Engineer: The target is an NlpC/P60 domain-containing protein from Pseudomonadota.

Target sequence: MNTLTLRHWGWLLLVAVAVQLVGCGGGHRSAGGDAITTVVQTAQQQVGIPYRWGGESPQGFDCSGLVRYAYRSVGVDVPHSTEGLLDRVDRVPLSQIRPGDILFFKVAPPKISHVGLYVGDDRFIHAPSSGKTVSYGSLKNPYWNSHVVAAGRVF

Starting binder: MPLSEEEFDEFLEDLEKEDEDRAVIKFRKSLSRIIGHGERLKKHPVARKVMLQFSEEKSEKDILDFLINVDEVDEDEAEEIYNKFAKLVKEVQ

Modelled complex:
Amino acid sequence: MNTLTLRHWGWLLLVAVAVQLVGCGGGHRSAGGDAITTVVQTAQQQVGIPYRWGGESPQGFDCSGLVRYAYRSVGVDVPHSTEGLLDRVDRVPLSQIRPGDILFFKVAPPKISHVGLYVGDDRFIHAPSSGKTVSYGSLKNPYWNSHVVAAGRVF
Amino acid sequence: MPLSEEEFDEFLEDLEKEDEDRAVIKFRKSLSRIIGHGERLKKHPVARKVMLQFSEEKSEKDILDFLINVDEVDEDEAEEIYNKFAKLVKEVQ
């Protein structure tokens, strides 16, 4: 009796062909709105990643490292520091913030010492402190509301 | 959830590398996890200096509010952390 040649089944490495459907006559372009959607979604995908001082990758983030990571997803480089971010952005009135804007907080007065990425509906994403993870915060929370001091727009 | 000994070594190394203002921010953002290392905080020259500076710059209310709202510890735990912190500050003054 011939030996069974079952080796062909051991090579069931599925080569997944990612077929991206592009709409006819009007493929999506990275417009400002689409780019901001990508920035926000990139930050949302990091929810649950541990805080790490000086971190700027999915191995761990600090507050400005998360913002930098999110903007890198659309080819925009921003500084990895709260002071540098403040210098980089165009200031926006807090009454006119929109998704993608950077919120600046004084959690260690007198200096601006924390940032978050605004995602709409009075919510932001941030990496808050050691032992915490990337998570949502709310401007409806009195602590965050009383400590937000500026907002800025990258583009 | 206190830092492991290895994580605390890293905390001290980071603290030594930072300028004064950033060291205080790092201390604040780590307080709930470093307070269990009180003897090492007292003995390490840079950590002791940063701890004393933090205590001078931040009121009891400010420290409790951060623990409760940013670290999201409950009020009883926040008070325990603050009391341990305040005790350490008294011991090194």

Analyst: Every structure and binding outcome here is a computed prediction, not a measurement.

Engineer: Is the binder worse after Arg22Tyr?

Analyst: Yes, it is predicted to bind far worse. Arg22, in binder helix 2, rests against the target's Trp53. The mutant has no reliable pose, so a rigid ring may be a poor substitute for that flexible chain.

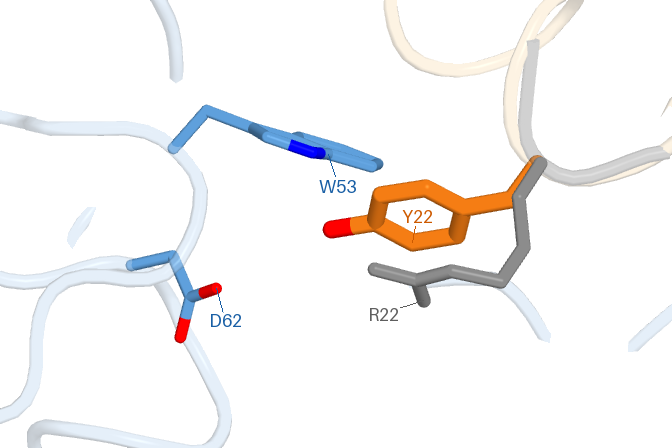
Arg22Tyr overlaid on the earlier pose near target Trp53 and Asp62, with the old side chain gray, the new one orange and target residues blue. In every panel, a dashed line is a polar contact in that particular model; the discussion ignores those that don't recur across predictions.

Engineer: What do Arg33His and Glu72Asp do to binding?

Analyst: They sharply weaken predicted binding. Binder Arg33 hydrogen-bonds to the target's Ser130, and binder Glu72 forms a salt bridge with the target's Lys132. Both replacements may fall short of their partners, but the pose becomes uncertain.

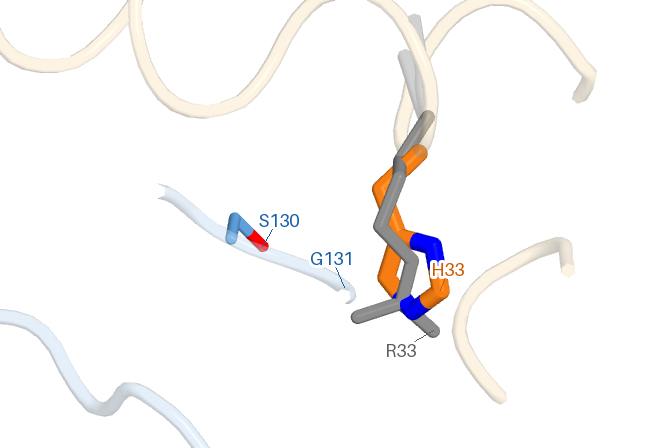
Arg33His near target Ser130 and Gly131.

Engineer: Does the Leu3His mutant lose affinity?

Analyst: Yes, much of its predicted affinity, along with any dependable pose. Leu3, in a binder loop, only grazes the target's Ser130, so contacts don't explain this.

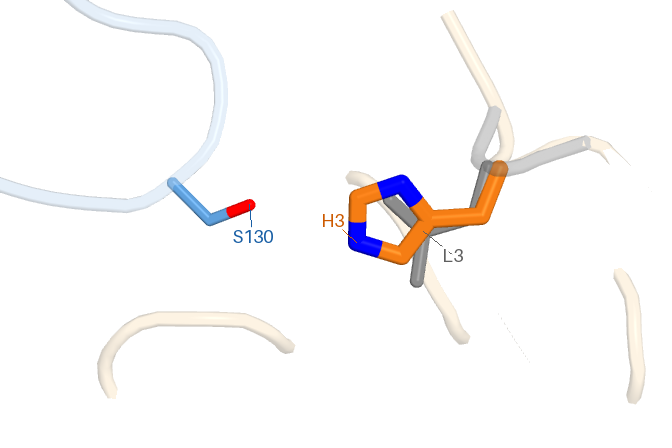
Leu3His overlaid on the earlier pose near target Ser130.

Engineer: What's the verdict on Phe66Tyr?

Analyst: Unfavorable: far weaker predicted binding. Phe66, in binder helix 5, lies against the target's Val107. An added hydroxyl may not suit that nonpolar contact, though its placement is unresolved.

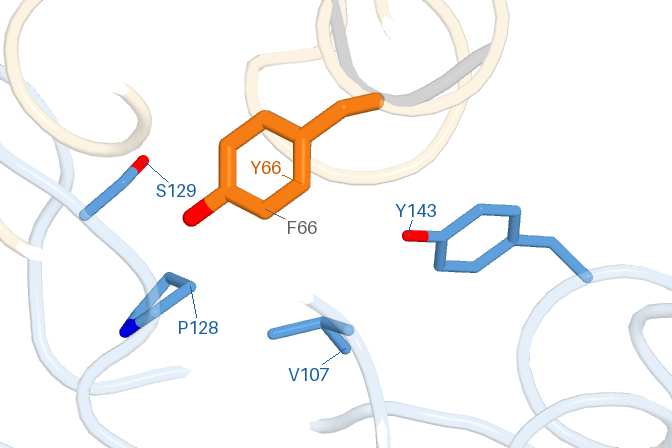
Phe66Tyr overlaid on the earlier pose near target Val107, Pro128, Ser129 and Tyr143.

Engineer: Do Lys29Met and Glu72Lys hurt binding?

Analyst: Yes, badly, in the prediction, and no convincing pose remains. Methionine cannot donate binder Lys29's hydrogen bonds to the target's His114 and Ser113 backbone. The new lysine would face a like charge, the target's Lys132. Either could be responsible.

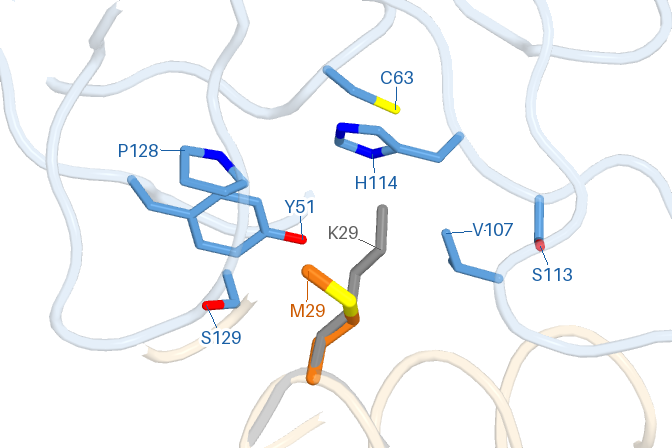
Lys29Met overlaid on the earlier pose near target Ser113, His114 and Ser129.

Engineer: Tell me plainly whether Asp65Tyr helps or harms.

Analyst: It harms predicted binding greatly. Asp65, in binder helix 5, sits against the target's Tyr143. A bulky ring might crowd that spot, but the mutant's placement is too uncertain to tell.

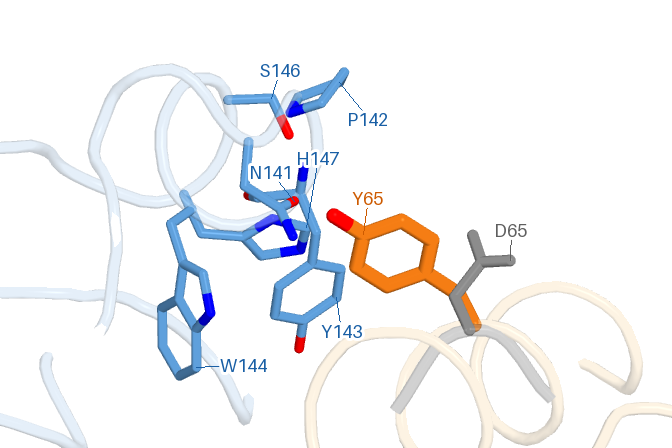
Asp65Tyr overlaid on the earlier pose near target Asn141, Tyr143 and Trp144.

Engineer: Is the binder worse with Glu18Asp and Phe66Met?

Analyst: Yes, far worse by prediction, with no settled pose. Binder Glu18 hydrogen-bonds to the target's Trp53, which aspartate may not reach. Methionine replaces the ring against the target's Val107. Their effects can't be separated.

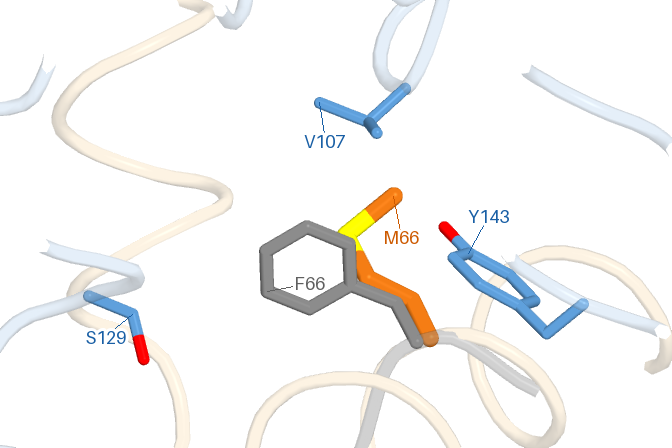
Phe66Met overlaid on the earlier pose near target Val107, Ser129 and Tyr143.

Engineer: What do Arg28Lys and Lys29Arg do?

Analyst: They weaken predicted binding greatly, despite conserving charge. Binder Lys28 keeps the hydrogen bond to the target's Val107 backbone. Binder Arg29 keeps lysine's hydrogen bonds and adds contacts with the target's Trp53 and Pro128, but leaves target Ser129. Binder Ile25 also loses target Ser113. The larger arginine may disturb the fit, though neither change is isolated.

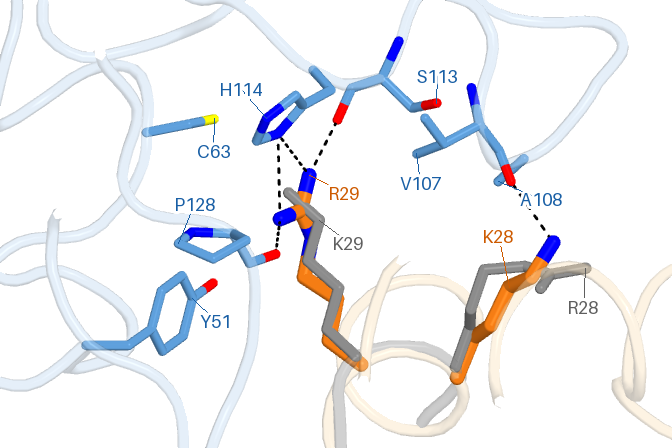
Arg28Lys and Lys29Arg near target Val107, Ser113, His114 and Pro128.

Engineer: Does the mutant with Asp14Gly and Glu72Ala lose affinity?

Analyst: Yes, the predicted loss is large, and the pose is unreliable. Glycine removes the side chain against the target's Trp53 and may loosen binder helix 1. Alanine cannot pair with the target's Lys132.

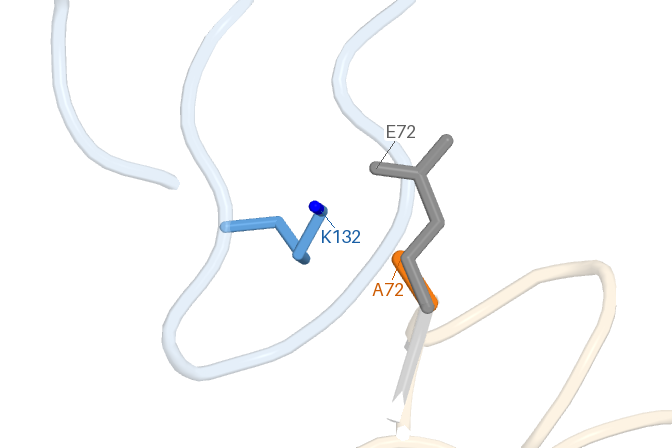
Glu72Ala overlaid on the earlier pose near target Lys132.

Engineer: What's the verdict on Leu3Lys?

Analyst: Unfavorable: much weaker predicted binding and no trustworthy pose. Leucine's faint touch on the target's Ser130 explains little. Since histidine fares similarly, perhaps leucine supports the binder's own fold.

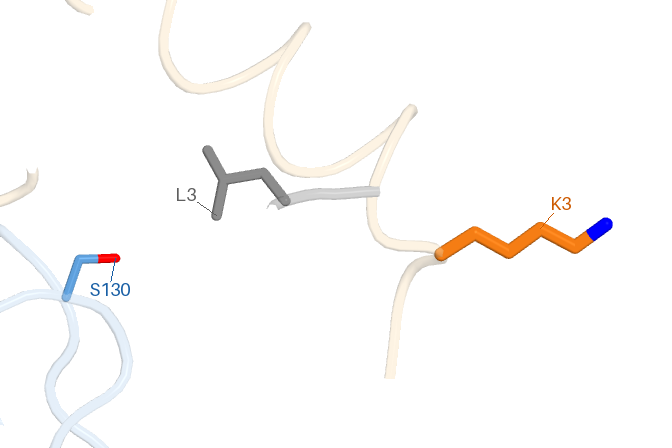
Leu3Lys overlaid on the earlier pose near target Ser130.

Engineer: Does Asp71Phe hurt binding?

Analyst: Yes, it is expected to hurt severely. Asp71, in binder helix 5, hydrogen-bonds to the target's Ser129. Phenylalanine adds bulk and cannot make that bond, which may explain why no clear pose emerges.

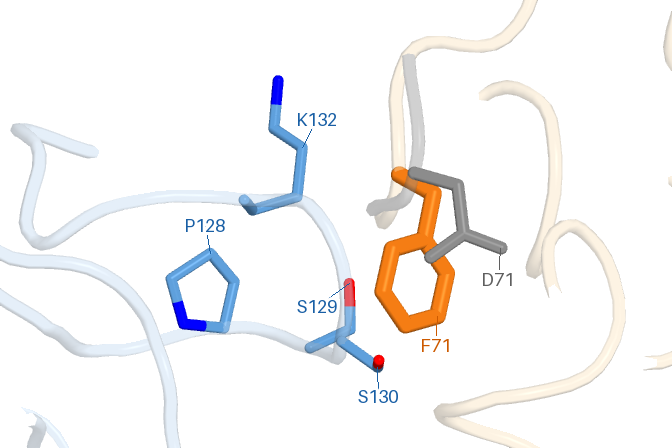
Asp71Phe overlaid on the earlier pose near target Ser129, Ser130 and Lys132.

Engineer: Do Arg22Gly and Glu72Ser help or harm?

Analyst: They harm predicted binding heavily, leaving the pose in doubt. They remove a side chain against the target's Trp53 and the charge paired with its Lys132. Every Glu72 change so far comes with another, so its own cost is unknown.

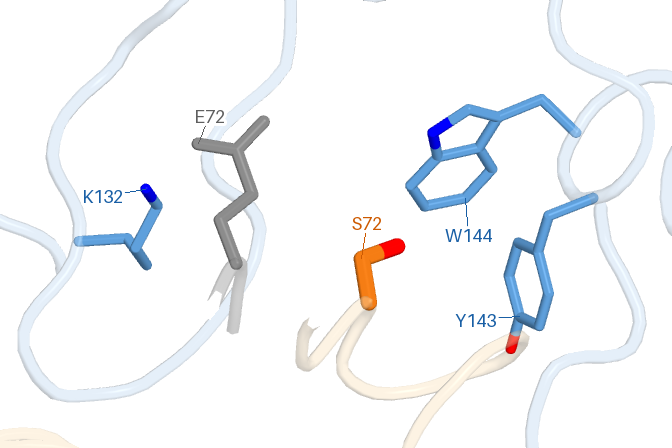
Glu72Ser overlaid on the earlier pose near target Lys132, Tyr143 and Trp144.

Engineer: Is the binder worse after Glu10Asp?

Analyst: No, it is predicted to bind about the same. Glu10, in binder helix 1, forms a salt bridge with the target's Arg52, while the shorter aspartate makes no lasting contact. That bridge seems dispensable. The starting design remains the incumbent.

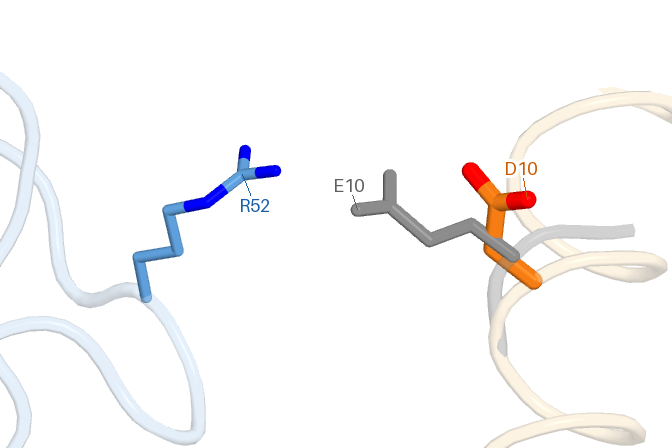
Glu10Asp near target Arg52.

Engineer: What does Ser30Tyr do to binding?

Analyst: It strengthens predicted binding. Ser30, in binder helix 2, merely brushes the target's Ser130. Tyrosine packs against the target's Tyr51, Trp53 and Ser130, and hydrogen-bonds to that tryptophan's backbone. Binder Lys29 also gains contact with target Tyr51. The ring probably fills unused space beside these aromatics while its hydroxyl finds a partner. This becomes the incumbent.

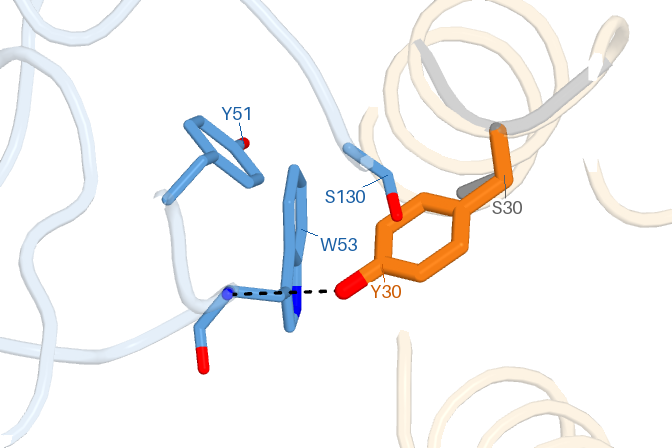
Ser30Tyr near target Tyr51, Trp53 and Ser130.

Engineer: Does adding Lys26Ala lose affinity?

Analyst: No, it gains predicted affinity. Alanine, in binder helix 2, touches the target's Trp53 as lysine does, and binder Asp14 picks up contact with that ring relative to the incumbent. Shedding a charge there may let the surfaces settle together. This is the new incumbent.

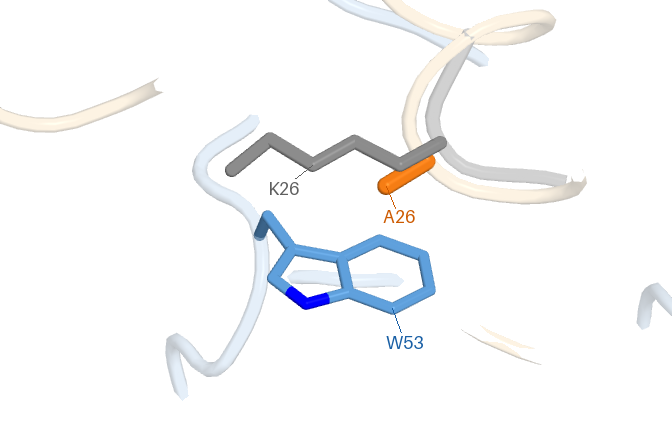
Lys26Ala near target Trp53.

Engineer: What's the verdict on Ala26Leu with Lys58Thr?

Analyst: Favorable: stronger predicted binding. Leucine offers the target's Trp53 more nonpolar surface. Lys58, in a binder loop, touches the target's Ala108 and hydrogen-bonds to its Pro109 backbone, whereas threonine holds no stable contact. Better packing may outweigh that loss, but neither change can be credited alone. Both carry forward.

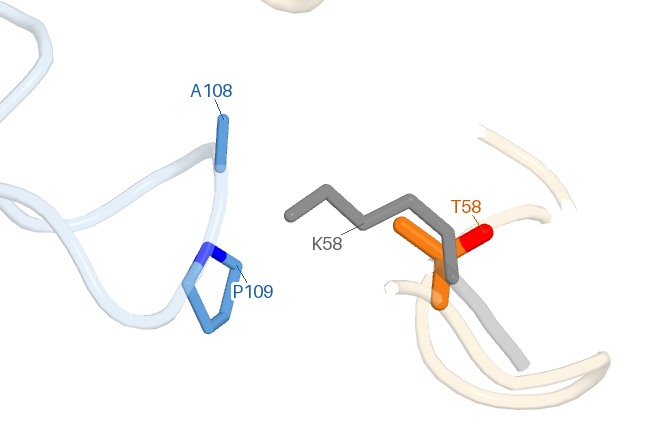
Lys58Thr near target Ala108 and Pro109.

Engineer: Does Leu26Arg hurt binding?

Analyst: Yes, it hurts predicted binding. Arginine still meets the target's Trp53, and binder Lys29 gains a hydrogen bond to the target's Pro128 backbone. But binder Asp14, Asp21 and Arg28 lose contacts with target Trp53, Lys111 and Val107, respectively. As with lysine, a long, positive side chain seems to suit this position less well. Leucine stays.

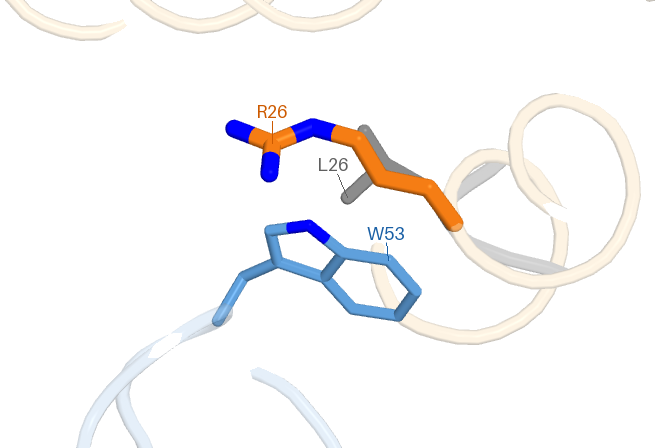
Leu26Arg near target Trp53.

Engineer: Does Arg28Glu help or harm?

Analyst: Neither, really, in the prediction. Binder residue 28 trades its hydrogen bond to the target's Val107 backbone for packing against target Ala108. Binder Glu57 gains a salt bridge with target Lys111 as binder Asp21 loses packing there, and binder Lys29 gains a hydrogen bond to target Pro128. These shifts apparently cancel, and the incumbent stands.

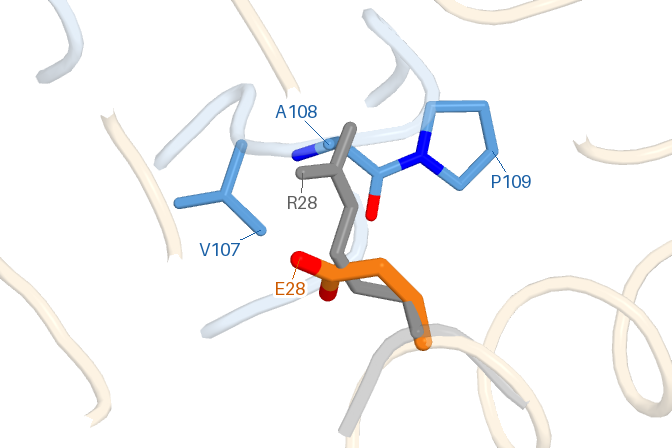
Arg28Glu near target Val107, Ala108 and Pro109.

Engineer: Which design is best overall?

Analyst: The one carrying Lys26Leu, Ser30Tyr and Lys58Thr. It has a confidently modelled interface and is predicted to bind far better than the start.

Final binder: MPLSEEEFDEFLEDLEKEDEDRAVILFRKYLSRIIGHGERLKKHPVARKVMLQFSEETSEKDILDFLINVDEVDEDEAEEIYNKFAKLVKEVQ

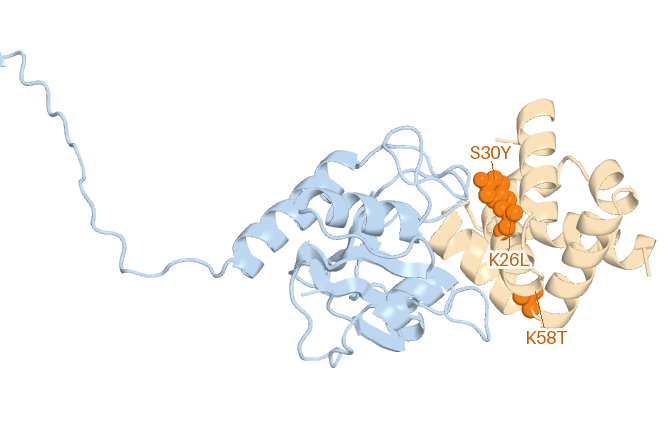
The final complex, with the target pale blue, the binder pale orange and side chains that differ from the start as orange spheres.

Engineer: So what does this target want from a binder?

Analyst: The predictions favor covering the target's Tyr51 and Trp53, with tyrosine at binder position 30 and a nonpolar side chain at 26. Binder Asp14, Glu18, Arg22 and Ile25 complete the packing around that tryptophan.

They also favor keeping the binder's polar contacts: Lys29 with target His114, Arg33 with target Ser130, Asp71 with target Ser129, and Glu72 with target Lys132. Of these, only Asp71 has evidence from a lone change. Binder helix 5 supplies further packing, with Phe66 against target Val107, and Asp65, Asn69 and Val70 against target Tyr143.

Binder positions 10, 28 and 58 appear more forgiving. The predictions argue against positive charge at 26, polar replacements for Leu3, tyrosine at 22, 65 or 66, and phenylalanine at 71. An added ring pays off only at position 30, where a small side chain leaves room beside the target's aromatics.